Researcher: How does a nanobody grip a stretch of beta strands where greasy and aromatic side chains lie among polar and acidic ones? The target is a DUF1934 domain-containing protein from Bacillaceae.

Target: MTVETRTSIPVKIHLKTTIDHGEEAETYELTLFGEYYQKEQAAFLKYEELLQEGSIQTVVKVKEQEALILRSGSIKMRLAFDLENEKAGSYEGEYGTLLLTTKTKSLENRKNDSGRLSGKFILKYDLKMQGSIVGTYEMVLEYKEVSE

Starting nanobody: QVQLVESGGGSVQAGGSLRLSCAASGQTASLFAMGWFRQAPGKEREGVAALNVHLGGKYYADSVKGRFTVSLDNAKNTVYLQMNSLKPEDTALYYCAATGMVNVVPLDPGSYDYWGQGTQVTVSA

Backbone model:
Amino acid sequence: MTVETRTSIPVKIHLKTTIDHGEEAETYELTLFGEYYQKEQAAFLKYEELLQEGSIQTVVKVKEQEALILRSGSIKMRLAFDLENEKAGSYEGEYGTLLLTTKTKSLENRKNDSGRLSGKFILKYDLKMQGSIVGTYEMVLEYKEVSE
Amino acid sequence: QVQLVESGGGSVQAGGSLRLSCAASGQTASLFAMGWFRQAPGKEREGVAALNVHLGGKYYADSVKGRFTVSLDNAKNTVYLQMNSLKPEDTALYYCAATGMVNVVPLDPGSYDYWGQGTQVTVSA
């Protein structure tokens, strides 16, 4: 039996983020390939966005009542989520660090592994910057195991 | 270093629409905010619309709310300004601006480090 610290499963990811700015809501969609793995009691989704100048890697960590989104590469950003508590986060730009706060409104994580792995993660939250609400966000992340 | 190039300006009758584009190049991944500013002859440059690049916040001057929409295509590093229901008072030279500074005041031109050359918008009665 080989010792494995984690087993990574290639997945196709469809990410849809809706941002409500008060007057209008905007939707951003991405479809890309990434990895799913489990470690201890958490599920992880990892993917990379290629930019014209550099790239951004994202890791989404999901637990029963918590989540963490880490973005790194051309930027560095940390968003933490907890259904019961506001969480501190950060955006580290080249010219300074911004304190962020999330207020999680809902967090739903659904996994189906009776066959090919698939699942859906839904996260709704308010994002604050320096005490003021930037917007209300809904992130819907769907993933499905790829064959081959 | 970031370079900004505007396009899409022109002449239109009142009530018409125009869409401005601003292509960003260079070290664009470090940008935090981008925005549109305008300057009419004899007036100070004023903020029109701005957004946070990676956080998605959007900001509009009261005079353009409901008529103008700012948006970003991250894959192309291009910010747009959709201008609908144009009025003669919208006539101005329109500038794209950007900054990597996180302490930006979104509609304050003094908060921005990088500027384009501008594109003229003329709205006739």
């Amino acid at each position: 039996m080989t010792v494995e610290t984690r087993t990574s499963i290639p997945v196709k990811i469809h990410l849809k983020t809706t941002i409500d700015h008060g007057e209008e809501a905007e939707t951003y969609e991405l479809t890309l390939f990434g990895e799913y793995y489990q470690k201890e009691q958490a599920a992880f989704l990892k993917y990379e966005e290629l930019l014209q100048e550099g790239s951004i890697q994202t890791v989404v960590k999901v637990k029963e009542q918590e989540a963490l989104i880490l973005r790194s590469g051309s930027i560095k950003m940390r968003l933490a989520f907890d259904l019961e508590n506001e969480k501190a986060g950060s955006y580290e730009g080249e010219y300074g660090t911004l304190l962020l706060t999330t207020k999680t409104k809902s967090l739903e994580n659904r996994k189906n592994d009776s066959g090919r792995l698939s699942g859906k993660f839904i996260l709704k939250y308010d994002l604050k910057m320096q005490g003021s609400i930037v917007g209300t966000y809904e992130m819907v992340l769907e993933y499905k195991e790829v064959s081959e | 270093q970031v370079q900004l190039v505007e396009s899409g300006g022109g002449s239109v009758q009142a009530g018409g629409s125009l869409r401005l584009s601003c292509a960003a190049s260079g070290q664009t991944a470090s940008l935090f905010a981008m925005g549109w500013f305008r300057q009419a002859p004899g007036k100070e440059r004023e903020g029109v619309a701005a957004l946070n690049v990676h956080l998605g916040g959007k900001y509009y001057a009261d005079s353009v709310k409901g008529r103008f929409t700012v948006s970003l295509d991250n894959a192309k590093n291009t910010v747009y300004l959709q201008m609908n229901s144009l009025k003669p008072e919208d006539t101005a030279l329109y500038y794209c601006a950007a900054t990597g500074m996180v302490n930006v005041v979104p509609l304050d031109p003094g908060s921005y480090d990088y500027w384009g050359q501008g594109t003229q918008v003329t709205v006739s009665a």

Modeller: It has to cover nonpolar surface while leaving polar groups with partners or access to water. At the start, binder F32, H54, L55 and V102 gather around target Y91, and binder K58 forms a salt bridge with target E26. Numbering is sequential along each chain. All complexes here are modelled, so structures and outcomes are predictions, not measurements.

Researcher: What does the first trial, F32->Y + G57->L, do?

Modeller: It is predicted to stabilize the complex and becomes the running best. In CDR1, Y32 keeps phenylalanine's contacts with target Y91 and L98. In CDR2, L57 rests against target H21, V134 and Y137, which glycine only grazed. That added coverage may explain the gain, though neither swap is isolated.

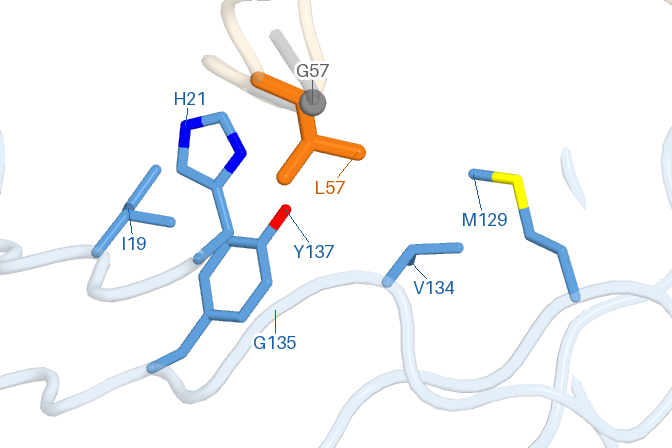
G57->L near target H21, V134 and Y137, with the old side chain gray, the new one orange and target residues blue. Only one of the repeated predictions is pictured each time, with dashes for its possible hydrogen bonds; a bond that most other predictions lack is treated as absent in the text.

Researcher: And G26->R + Y32->L + L57->I?

Modeller: That is a far poorer predicted binder. The nanobody sits differently: residue 32 moves from target Y91 and L98 to L51, residue 57 leaves its patch for target M129, and CDR1's R26 merely brushes target Q52. No single swap can be blamed.

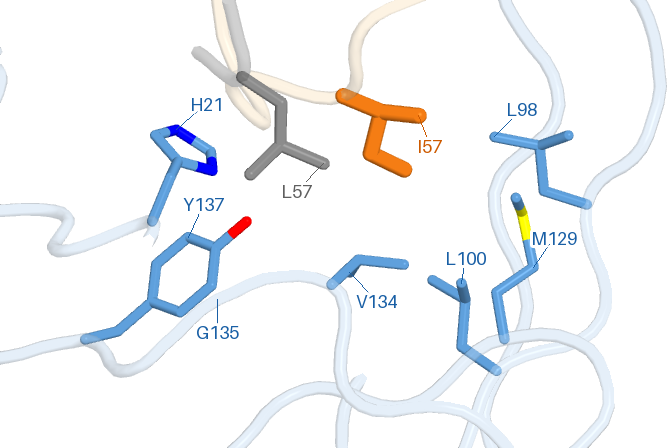
L57->I with target H21, M129, V134 and Y137.

Researcher: What about N52->L in CDR2?

Modeller: The predicted effect is positive, and it is kept. Asparagine had no steady partner, while leucine just reaches target M129. A nonpolar neighbour may suit methionine, but so light a contact explains little.

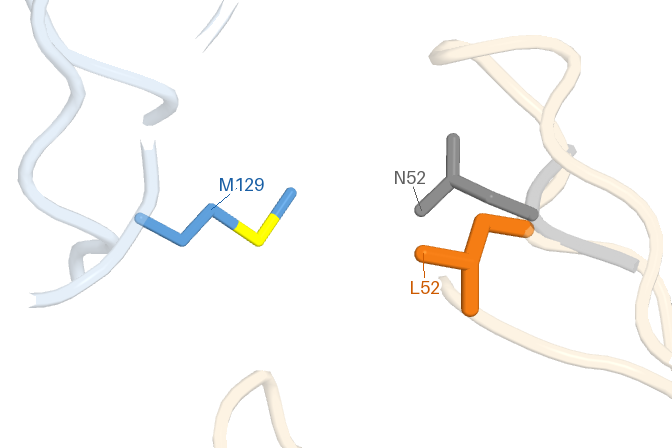
N52->L beside target M129.

Researcher: How does L31->D + K58->T fare?

Modeller: It is far inferior by the score, with no reliable placement on the target. Binder L31 had skimmed target Y91, and K58 had paired with target E26. Removing a positive charge and adding a negative one may be costly at a site bearing several glutamates.

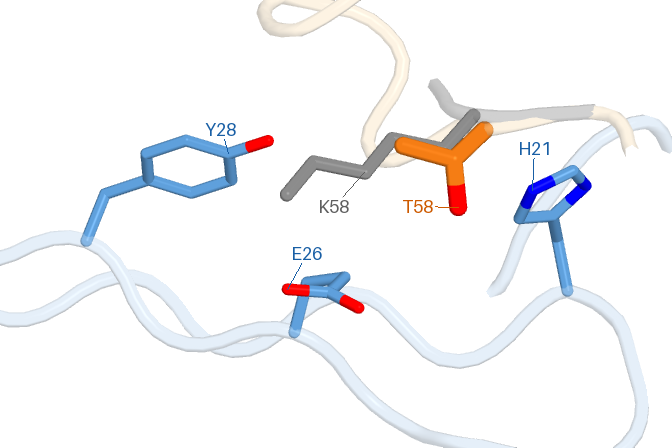
K58->T, laid onto the earlier design's pose, with target H21, E26 and Y28.

Researcher: What happens with Y32->W + G56->R?

Modeller: The predicted effect is neutral, so the running best stands. W32 meets target Y91 and L98, as tyrosine did. In CDR2, R56 lies against target Y28, replacing glycine's backbone hydrogen bond to it. The swaps could be harmless or could offset each other.

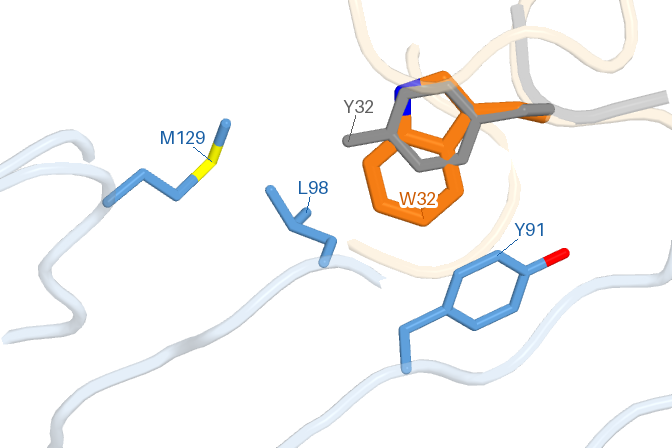
Y32->W with target Y91, L98 and M129.

Researcher: And L57->R alone?

Modeller: It is predicted to destabilize the complex greatly, and no dependable pose emerges. Leucine covered target H21, V134 and Y137, a largely nonpolar patch that probably accommodates a long, charged side chain badly.

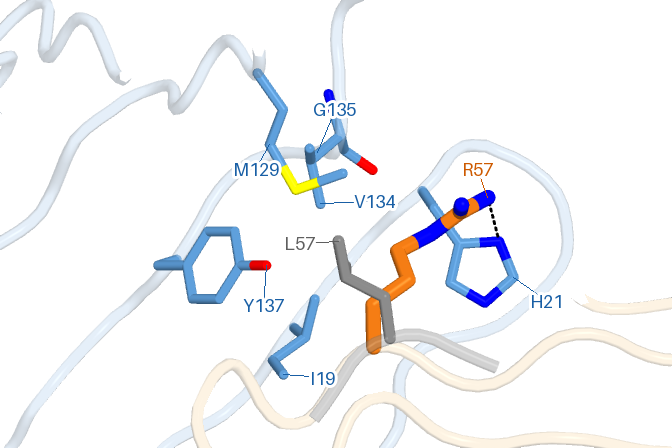
L57->R with target H21, V134 and Y137.

Researcher: What of G100->A + M101->R + V104->D in CDR3?

Modeller: This is a better predicted binder, and all three carry forward. A100 contacts target E94, where glycine only grazed target Y95. R101 retains methionine's contact with Y95, and D104 hydrogen-bonds to target Q130, whereas valine had no steady partner. Either new contact could contribute.

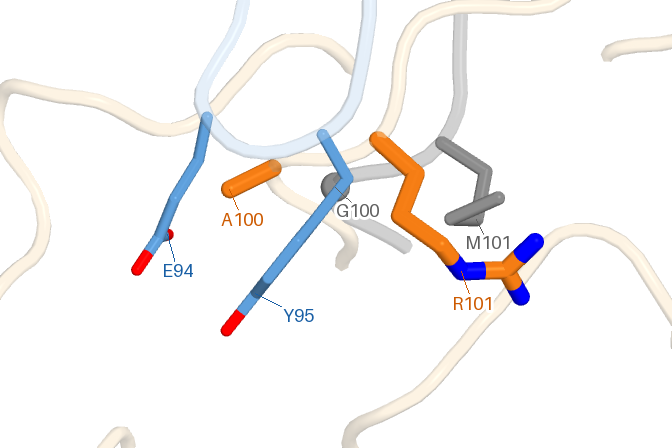
G100->A and M101->R beside target E94 and Y95.

Researcher: What does G26->Q + L55->A give?

Modeller: A strongly negative predicted effect. The pose changes, with Q26 hydrogen-bonding to target Q52. In CDR2, A55 touches target Y91 but lacks leucine's backbone hydrogen bond to target Y137. Bulk at 55 may help seat the loop, although the other swap could matter too.

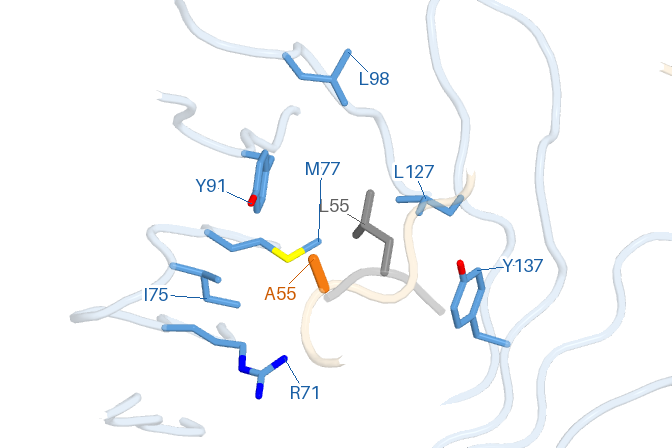
L55->A with target M77, Y91, L98 and Y137.

Researcher: And Y32->F + A100->S + D104->T?

Modeller: It is about level by the score and is not adopted. F32 still meets target Y91 and L98, residue 100 shifts from target E94 to Y95, and T104 loses the bond to target Q130. Neither that bond nor the binder's tyrosine hydroxyl seems essential.

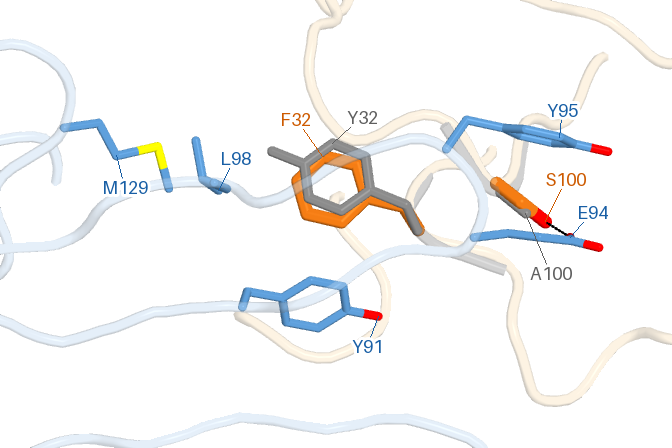
Y32->F and A100->S with target Y91, E94, Y95 and L98.

Researcher: How about G26->E + L55->F + D104->Q?

Modeller: Superior by the score, it becomes the running best. F55 keeps the backbone bond to target Y137 and nestles among target M77, Y91, L98, L100, L127 and M129. Binder E26 and Q104 have no steady contacts, so the ring filling this hydrophobic pocket is the likeliest explanation. It is not isolated, however, and binder Q27 and Y59 also gain contacts, with target E53 and H21 respectively.

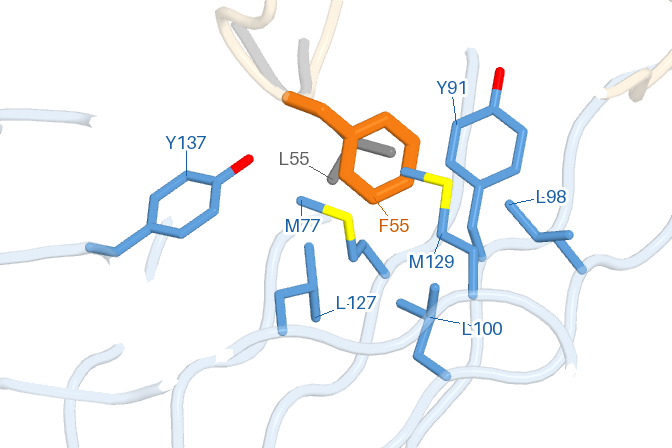
L55->F among target M77, Y91, L98, L100, L127 and M129.

Researcher: What does G56->A do by itself?

Modeller: It makes a poorer predicted binder. Alanine touches target I19 and Y28, but the backbone hydrogen bond to Y28 disappears. Glycine may permit a loop shape that favors this bond. Arginine lost it without net cost earlier, though alongside W32 and L55, so context may matter.

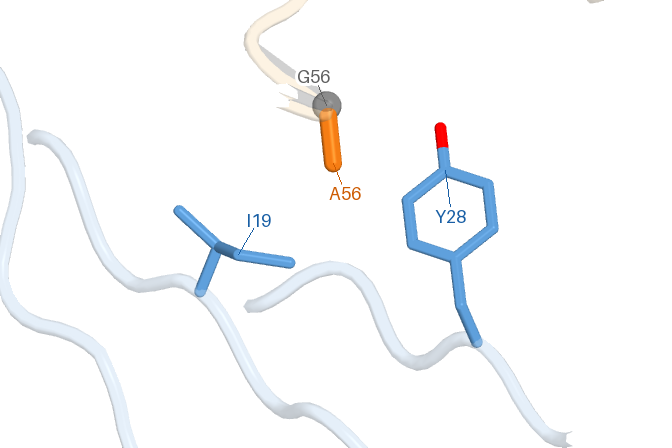
G56->A beside target I19 and Y28.

Researcher: And Q27->M + A29->Y + R101->W?

Modeller: The predicted effect is negative. In CDR1, M27 stays against target L51 and E53 but loses glutamine's hydrogen bond to the E53 backbone. Y29 reaches target I56 and I75 while giving up a backbone bond to target S74, and W101 leans more fully on target Y95. The added packing may not repay the lost bonds.

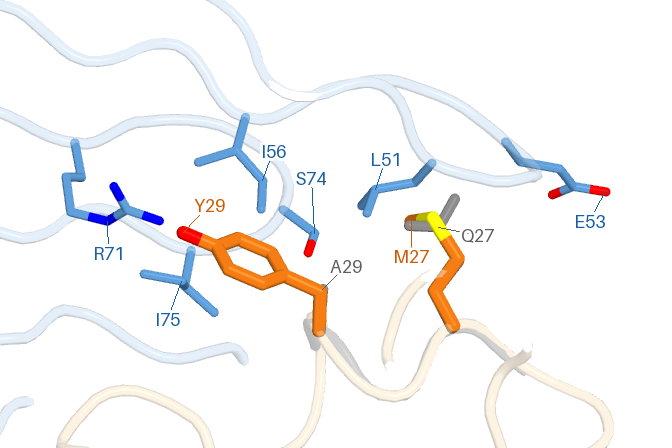
A29->Y and Q27->M with target L51, E53, I56, S74 and I75.

Researcher: What comes of H54->V + G56->N?

Modeller: The pair is predicted to destabilize the complex. In CDR2, V54 keeps histidine's contacts with target I75 and Y91 and adds M77. N56 touches target Y28 without glycine's backbone bond, and binder Y32 loses target Y91. Those losses may outweigh the gain.

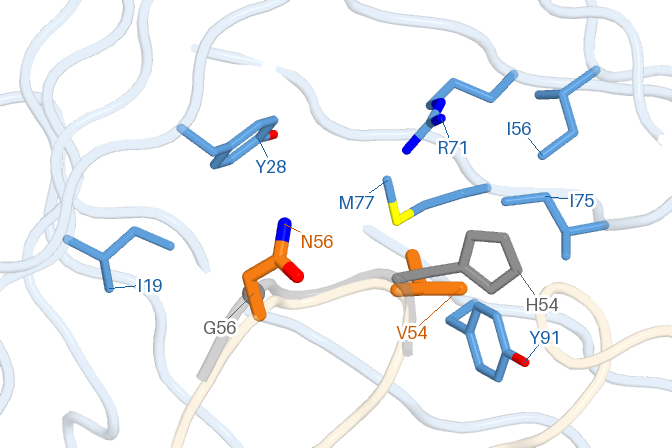
H54->V and G56->N with target Y28, I75, M77 and Y91.

Researcher: And F55->D + G56->D?

Modeller: It is a much poorer predicted binder and cannot be placed with confidence. F55 occupied the hydrophobic pocket and G56 bonded to target Y28. Burying adjacent carboxylates there would probably cost them their water with little in return.

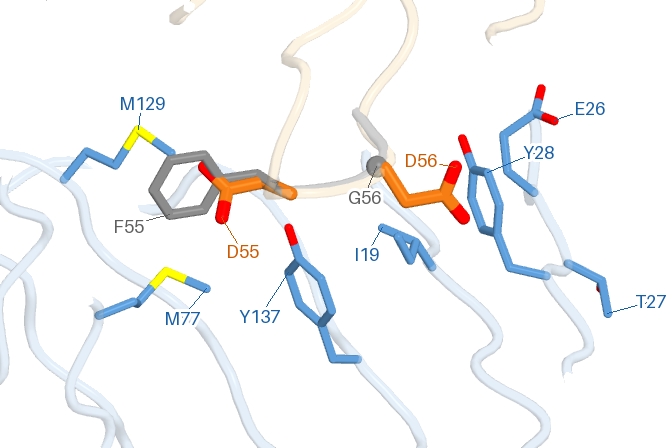
F55->D and G56->D, laid onto the earlier design's pose, with target Y28, M77, M129 and Y137.

Researcher: How does Y32->F + F55->L + L57->G compare?

Modeller: It is far inferior by the score. F32 preserves tyrosine's contacts, but L55 packs against only target Y91 and L100, and G57 scarcely reaches target H21 and V134. Binder G56 also loses its bond to target Y28. Since F32 appeared tolerated before, the thinner CDR2 packing is the likelier cause.

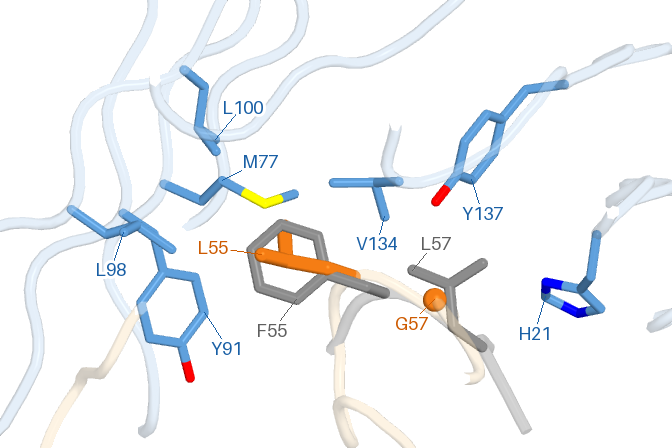
F55->L and L57->G with target H21, Y91, L100, V134 and Y137.

Researcher: What about H54->I + R101->F + V102->T?

Modeller: These are predicted to destabilize the complex. I54 adds target R71 and M77 to histidine's contacts, and F101 settles against target Y95, which arginine only brushed. However, T102 loses valine's contact with target G96, and binder A29 loses target L51. A hydroxyl beside target Y91 and L98 may be unwelcome, but the contacts do not settle the cause.

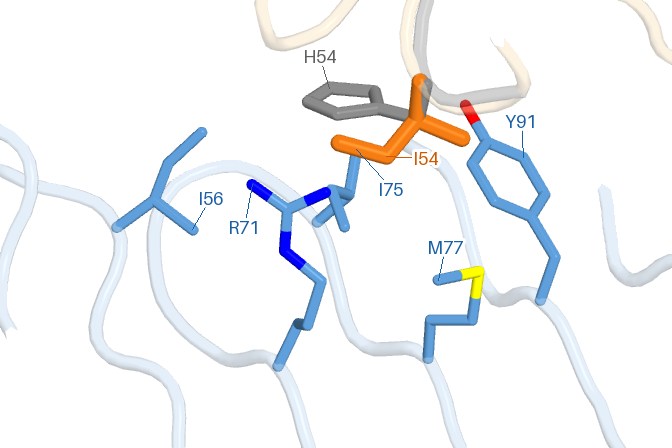
H54->I with target R71, I75, M77 and Y91.

Researcher: Which design is best overall?

Modeller: The one carrying G26->E + F32->Y + N52->L + L55->F + G57->L + G100->A + M101->R + V104->Q, a far better predicted binder than the start, with a confidently modelled interface.

Final nanobody: QVQLVESGGGSVQAGGSLRLSCAASEQTASLYAMGWFRQAPGKEREGVAALLVHFGLKYYADSVKGRFTVSLDNAKNTVYLQMNSLKPEDTALYYCAATARVNQVPLDPGSYDYWGQGTQVTVSA

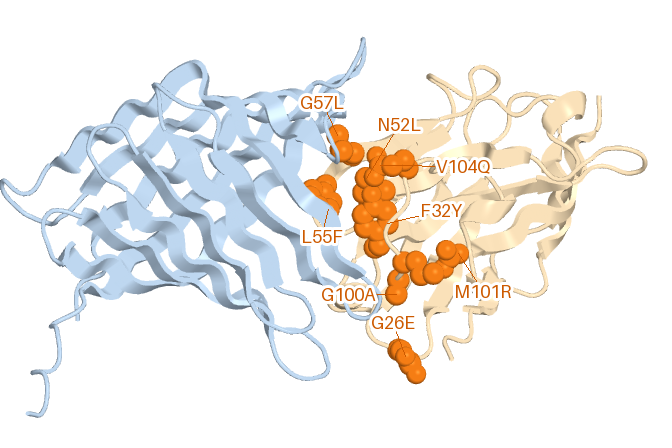
The whole final complex, with the target pale blue, the binder pale orange and side chains that differ from the start as orange spheres.

Researcher: So what does this target want from a binder?

Modeller: The predictions favor a hydrophobic CDR2: phenylalanine at 55 in the pocket around target M77, Y91 and L98, leucine at 57 against target H21 and V134, and leucine at 52 near target M129. They also favor glycine at 56, bonded through its backbone to target Y28.

On evidence from combined swaps only, they support keeping an aromatic ring at binder 32 and valine at 102 over target Y91 and L98, binder K58 paired with target E26, and the hydrogen bonds of binder Q27 and A29. Binder 104 looks tolerant. They disfavor charged or tiny side chains at 55 and 57, and extra packing bought at the expense of hydrogen bonds tends to bring no gain.